User: My target is a polymerase beta nucleotidyltransferase domain-containing protein from uncultured Candidatus Thioglobus sp., possibly just one domain, and my binder is a nanobody.

Target: MRISPEMRQYFKSACQNVEDKAFLFGSRANDSKRGGDIDVFILSNKHYDSDTVRTIRAKFMQKFGWQKLDLINWTFDEKNTFKDLVMDEAIEL

Starting nanobody: EVQLVESGGGLVQAGESLRLSCAASGSTSGIAVMGWYRQPPGKQREGVAAIYSGGSTNYAESVKGRFAISKANAKNTVYLQMNSLRPEDTAVYYCKVGQPGKEYWGQGTQVTVSS

Structure prediction before any mutation:
Amino acid sequence: MRISPEMRQYFKSACQNVEDKAFLFGSRANDSKRGGDIDVFILSNKHYDSDTVRTIRAKFMQKFGWQKLDLINWTFDEKNTFKDLVMDEAIEL
Amino acid sequence: EVQLVESGGGLVQAGESLRLSCAASGSTSGIAVMGWYRQPPGKQREGVAAIYSGGSTNYAESVKGRFAISKANAKNTVYLQMNSLRPEDTAVYYCKVGQPGKEYWGQGTQVTVSS
């Protein structure tokens, strides 16, 4: 996976609950691909409220400013076609 | 629908160990994750450790290497082994259980670590 240790730690600390998991997906999860957006999803038992997701994104931009972030929150159990597709390539942070 | 009963709290000296237990009863099918939170005096509740149905674990950085979470599936019970206890570990410890879209909390057990 192609993100800095500082970014990895940021997403781990951004999880709101100790049981939540963060994953990298997209081009940054594949070592054979170059750059691009940082694509992360967080799994939780319940959906985060929109203010929480917005705060995580805003603090990321303040700290790392030169990177575009796609941040998604899903629950562990929800069924979603896009979730199913990215899970095959996703790397747990 | 799920009831949680914590036990094992108490008063110990710094450096000692305690083992917490949390037994789940009721509608326990579909439990995906079990874990522990704590609330230190005058502070917000914080996550300590989690164990997933597949056996993988996660820990708060402040307890890594000192605390160990485990489970006994046949008993629907999760354990927290707390070693090398410090005064800053003093808190009410809560068990948490996650099912799809649902969360359940225990009533809490006090852990006090004296210097």

Which site are we considering?

Model: A patch of target loops and strands: Asn17 to Glu19, Lys21, Asn45 to His47, and Thr75 to Asp77. Numbering is sequential along each chain, without an antibody scheme. All structures and binding changes here are computed, and no measurement confirms them.

User: What happens on swapping the binder's glutamate 103 to tyrosine, in CDR3?

Model: Computed binding goes down. Neither the starting design nor this variant has a reliable pose, so contacts cannot say why.

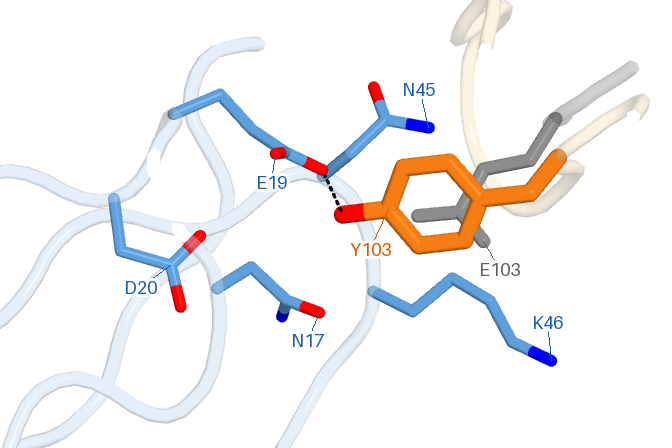
Glutamate 103 to tyrosine by target Glu19, Asn45 and Lys46, with the old side chain gray, the new orange and target residues blue. These views use one predicted model apiece and draw its polar contacts as dashes; some don't hold up in repeat predictions, and the text doesn't count them.

User: And serine 56 to phenylalanine, in CDR2?

Model: The predicted effect is negative. With an aromatic ring replacing the small hydroxyl side chain, the nanobody's placement remains uncertain.

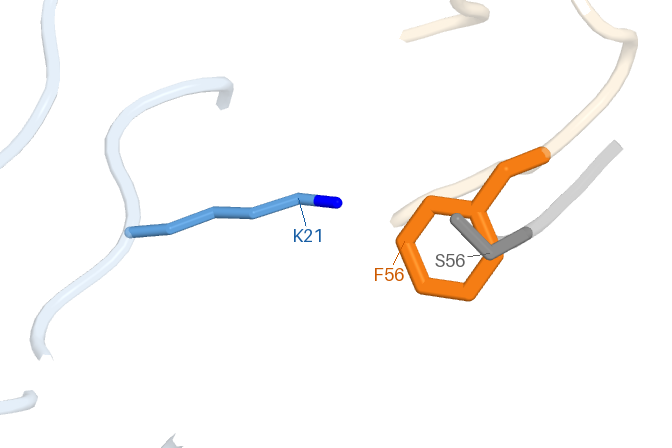
Serine 56 to phenylalanine, with target Lys21.

User: What about alanine 50 to glycine in CDR2, with glutamate 103 to methionine?

Model: Computed binding falls. The pair removes a methyl group and a charge, but there is no trustworthy pose to interpret.

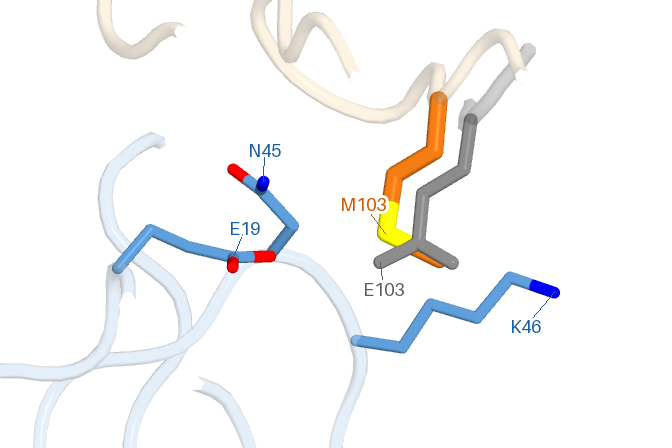
Glutamate 103 to methionine, with target Glu19, Asn45 and Lys46.

User: Tyrosine 52 to serine in CDR2, plus proline 100 to isoleucine and glutamate 103 to glutamine in CDR3?

Model: Together they have a negative predicted effect. The pose is still unresolved, and no single swap can be blamed.

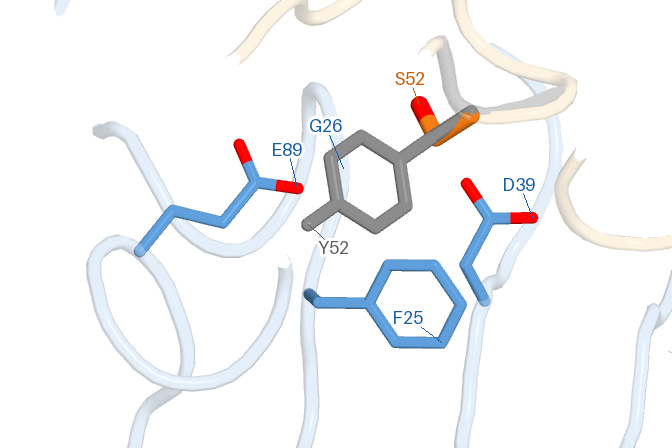
Tyrosine 52 to serine, with the old binder laid onto the new pose, by target Phe25, Gly26, Asp39 and Glu89.

User: Tyrosine 52 to alanine, with CDR3's glycine 98 to isoleucine and proline 100 to tyrosine?

Model: Computed binding is essentially unchanged. Shifting bulk from CDR2 to CDR3 yields no dependable pose, so the starting design remains the parent sequence, the best so far.

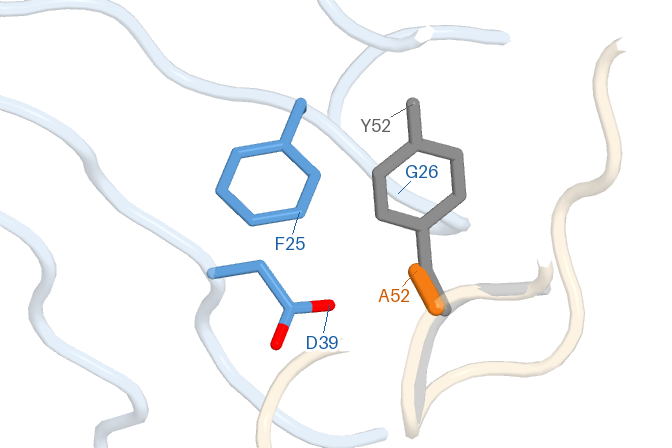
Tyrosine 52 to alanine, with the old binder laid onto the new pose, by target Phe25, Gly26 and Asp39.

User: Tyrosine 52 to aspartate, with proline 100 to asparagine?

Model: Computed binding goes up sharply, and this becomes the parent sequence. A credible pose appears: binder Asp52 lies against target Lys21 and forms a salt bridge, while Asn100 makes a backbone hydrogen bond to target Asp77. Charge pairing plausibly anchors CDR2, and replacing proline frees a backbone NH, though the two swaps share the credit.

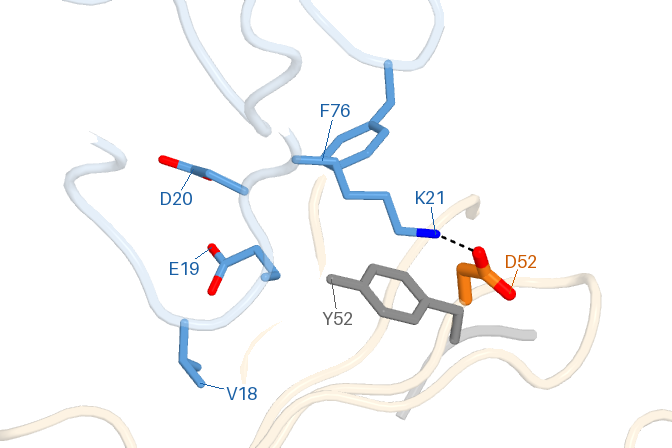
Tyrosine 52 to aspartate, with target Glu19, Lys21 and Phe76.

User: From that parent, asparagine 58 to tyrosine in CDR2, with glutamate 103 to threonine?

Model: The predicted effect is strongly negative, and the pose becomes unreliable. In the parent, binder Asn58 hydrogen bonds to target Val18's backbone, and Glu103 rests on target Asn45 and Lys46, despite the like charge of target Glu19 nearby. Disturbing either contact could be responsible.

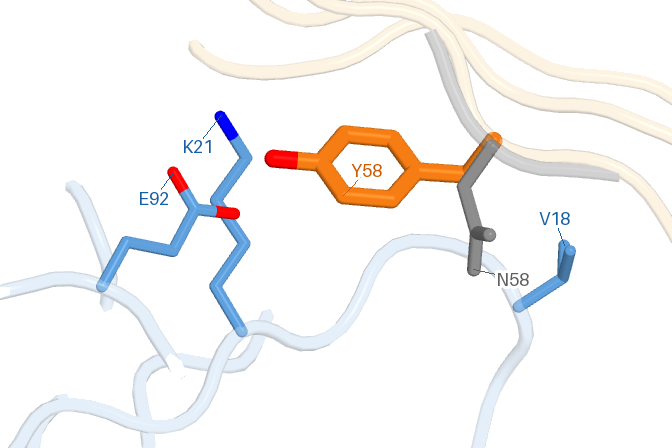
Asparagine 58 to tyrosine, with the variant laid onto the earlier pose, by target Val18, Lys21 and Glu92.

User: Aspartate 52 to glutamate, with tyrosine 59 to phenylalanine in CDR2?

Model: Down goes computed binding. Binder Glu52 still touches target Lys21 but loses the salt bridge, suggesting that length matters as well as charge. Position 59 only grazes target Val18 either way, and new packing there by binder Asn58 does not compensate.

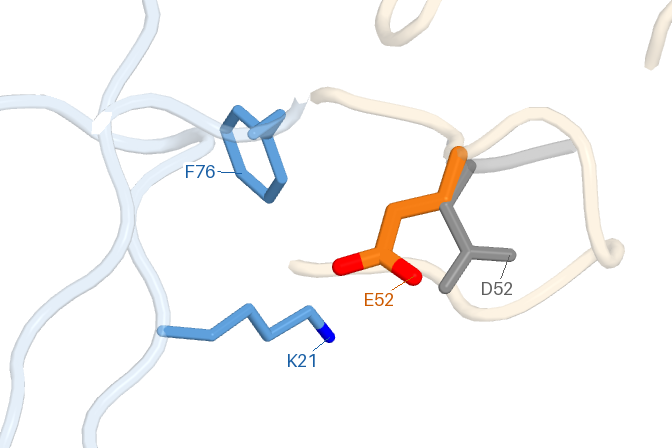
Aspartate 52 to glutamate, with target Lys21 and Phe76.

User: In CDR3, asparagine 100 to aspartate and glycine 101 to proline?

Model: Computed binding drops steeply. Binder Asp100 hydrogen bonds with target Asn45, Thr75 and Asp77, but brings its negative charge close to Asp77's. Pro101, like the glycine, makes little contact. Repulsion or a stiffened loop may outweigh the added bonds, including new ones from binder Ser56 and Asn58.

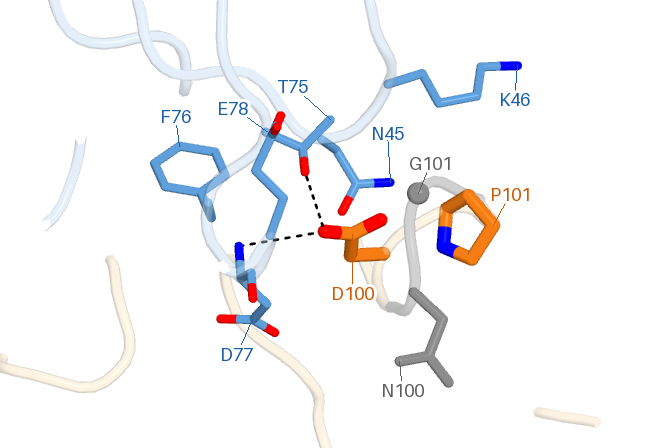
Asparagine 100 to aspartate and glycine 101 to proline, with target Asn45, Lys46, Thr75 and Asp77.

User: Alanine 32 to arginine, in CDR1?

Model: The predicted effect is positive, and the swap is carried forward. The alanine already sits against target Phe76; arginine keeps that packing and adds a hydrogen bond to Phe76's backbone. Its long side chain with a polar tip appears able to do both jobs.

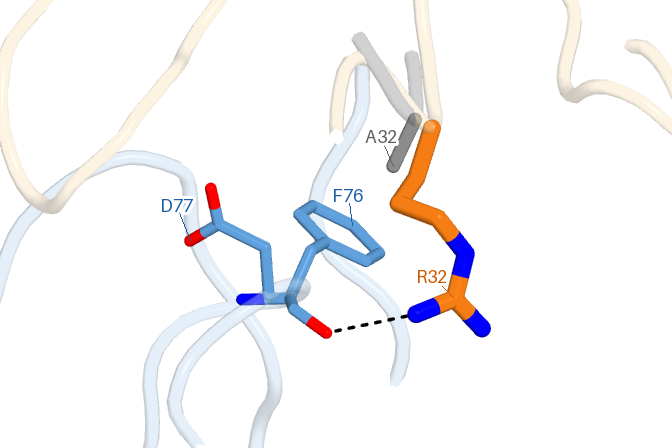
Alanine 32 to arginine, with target Phe76 and Asp77.

User: Aspartate 52 to phenylalanine, with asparagine 100 to glycine?

Model: Computed binding declines. Binder Phe52 spreads over target Glu19, Lys21 and Phe76 but cannot form the salt bridge, the likeliest cost. Gly100 retains the backbone bond to target Asp77. Binder Arg32 gains a salt bridge to Asp77, without rescuing the variant.

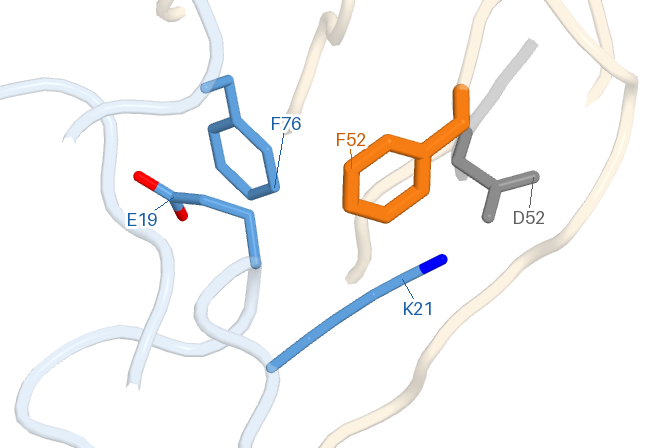
Aspartate 52 to phenylalanine, with target Glu19, Lys21 and Phe76.

User: Glycine 101 to aspartate?

Model: This has a negative predicted effect. Where glycine only skims the target, binder Asp101 packs and hydrogen bonds with target Thr75, but lands near the like-charged Asp77. That repulsion may outweigh both this bond and a new salt bridge from binder Arg32 to Asp77.

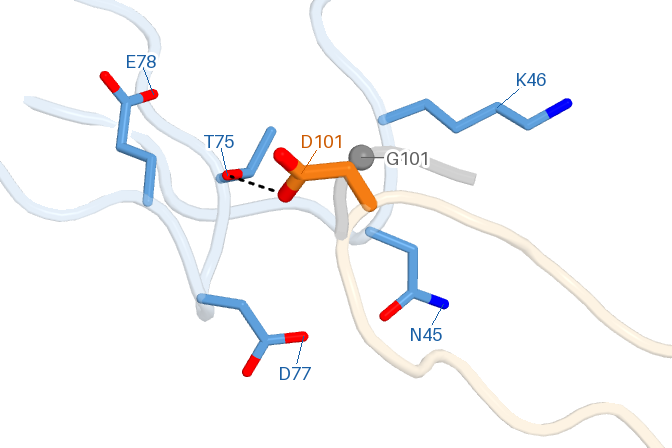
Glycine 101 to aspartate, with target Thr75, Asp77 and Glu78.

User: Alanine 50 to isoleucine, serine 56 to glutamate and, in CDR3, valine 97 to threonine?

Model: A large fall in computed binding follows, and no reliable pose survives. In the parent, binder Ala50 fits against target Val18 and Glu19, while Ser56 and Val97 are peripheral. Isoleucine may crowd that fit, though this round cannot isolate it.

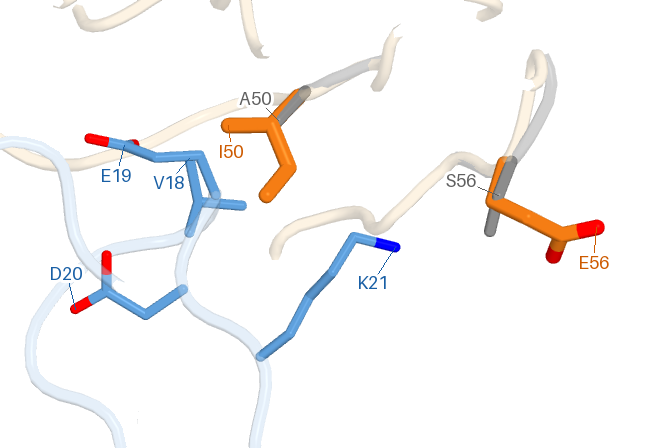
Alanine 50 to isoleucine and serine 56 to glutamate, with the variant laid onto the earlier pose, by target Val18, Glu19 and Lys21.

User: Arginine 32 to serine, with asparagine 100 to glycine?

Model: The predicted effect is negative. Binder Ser32 hardly reaches target Phe76, losing arginine's packing and hydrogen bond. Gly100 again keeps its backbone bond to target Asp77, so the shortened side chain at 32 is the likelier cause.

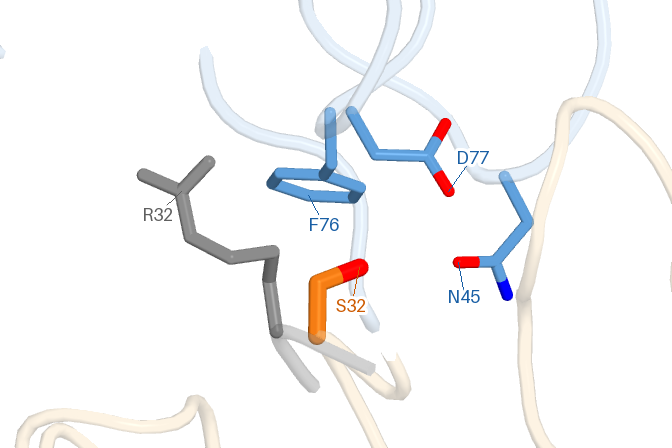
Arginine 32 to serine, with target Asn45, Phe76 and Asp77.

User: Glycine 30 to serine and methionine 34 to tryptophan in CDR1, with glycine 101 to aspartate?

Model: Computed binding goes up, making this the parent sequence. Binder Ser30 packs against target Asp77, which glycine only brushes. Asp101 now lies on target Lys46 and His47, hydrogen bonding to His47's side chain and backbone, with no close approach to Asp77. Position 34 has no steady target contact before or after. Since Asp101 alone lowers computed binding, the CDR1 swaps seem to change its setting, though neither is tested separately.

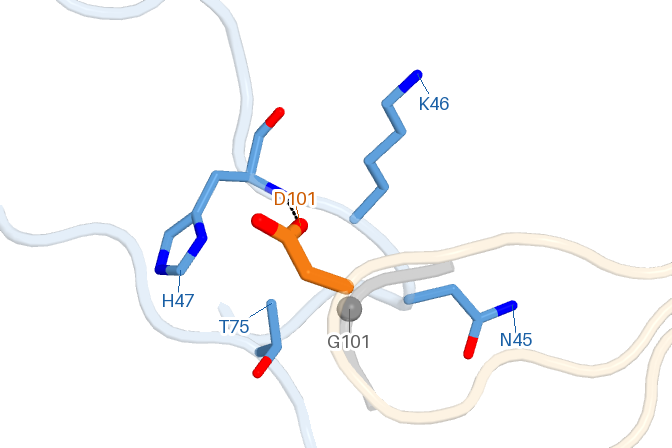
Glycine 101 to aspartate, with target Asn45, Lys46, His47 and Thr75.

User: Aspartate 101 to proline?

Model: The predicted effect is negative and large. Binder Pro101 loses the bonds to target His47 and only grazes Asn45 and Lys46. Binder Ser30 and Asn100 also lose their contacts with target Asp77, although Arg32 gains a salt bridge there. Proline probably both removes a polar anchor and distorts the loop.

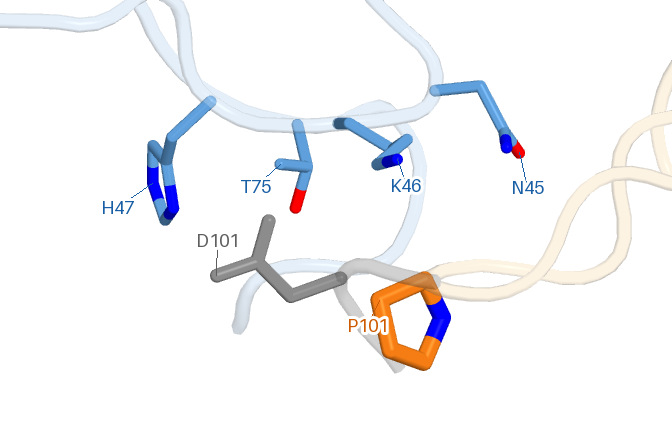
Aspartate 101 to proline, with target Asn45, Lys46 and His47.

User: Arginine 32 to serine, alanine 50 to glycine and glutamate 103 to glutamine?

Model: Computed binding goes down heavily. Binder Ser32 largely loses the packing on target Phe76 and Asp77, and Gly50 that on Val18 and Glu19. Gln103 removes the like charge near target Glu19 and keeps Lys46, but loses Asn45. Binder Ser30 also leaves target Asp77. The combined packing losses apparently outweigh new hydrogen bonds from binder Ser56 and Asn58.

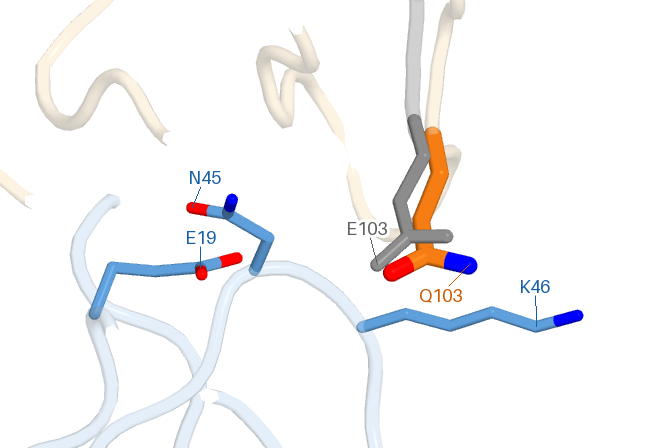
Glutamate 103 to glutamine, with target Glu19, Asn45 and Lys46.

User: Which design comes out best, and what does this target want?

Model: The best carries Ser30, Arg32, Trp34, Asp52, Asn100 and Asp101, with computed binding far above the start and a confidently modelled interface.

Final nanobody: EVQLVESGGGLVQAGESLRLSCAASGSTSSIRVWGWYRQPPGKQREGVAAIDSGGSTNYAESVKGRFAISKANAKNTVYLQMNSLRPEDTAVYYCKVGQNDKEYWGQGTQVTVSS

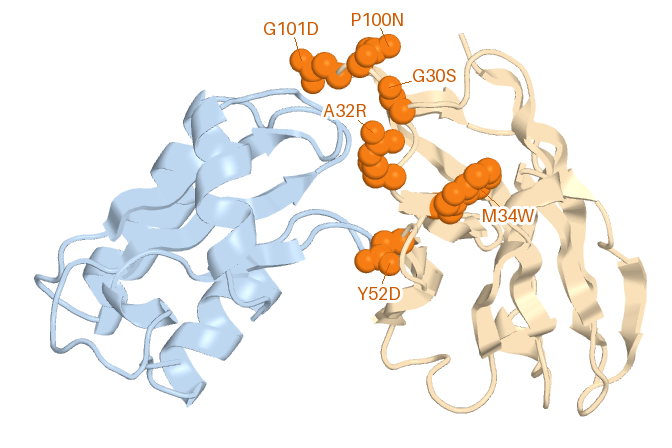
The final complex, with the target pale blue, the binder pale orange and side chains that differ from the start as orange spheres.

The predictions favor a short acid at binder position 52 for target Lys21, and a long arginine at 32 against target Phe76 and Asp77. At Asp77 they also favor Ser30's packing and a backbone hydrogen bond from an uncharged residue at 100. Asp101 suits target Lys46 and His47, but is favored only in the design that also has Ser30 and Trp34.

Unchanged binder residues complete the modelled interface. Around target Val18 and Glu19, Val33 and the small Ala50 supply packing, framework Tyr37 hydrogen bonds to Glu19, Lys96 forms a salt bridge with it, and Asn58 bonds to Val18's backbone. Glu103 covers target Asn45 and Lys46, and no variant replacing it improves computed binding.

The predictions argue against acids close to target Asp77, proline at binder position 101, serine at 32, and longer or aromatic residues at 52. Resizing Ala50 or replacing Asn58 also looks risky, although, as with several of these lessons, the evidence comes only from combined swaps.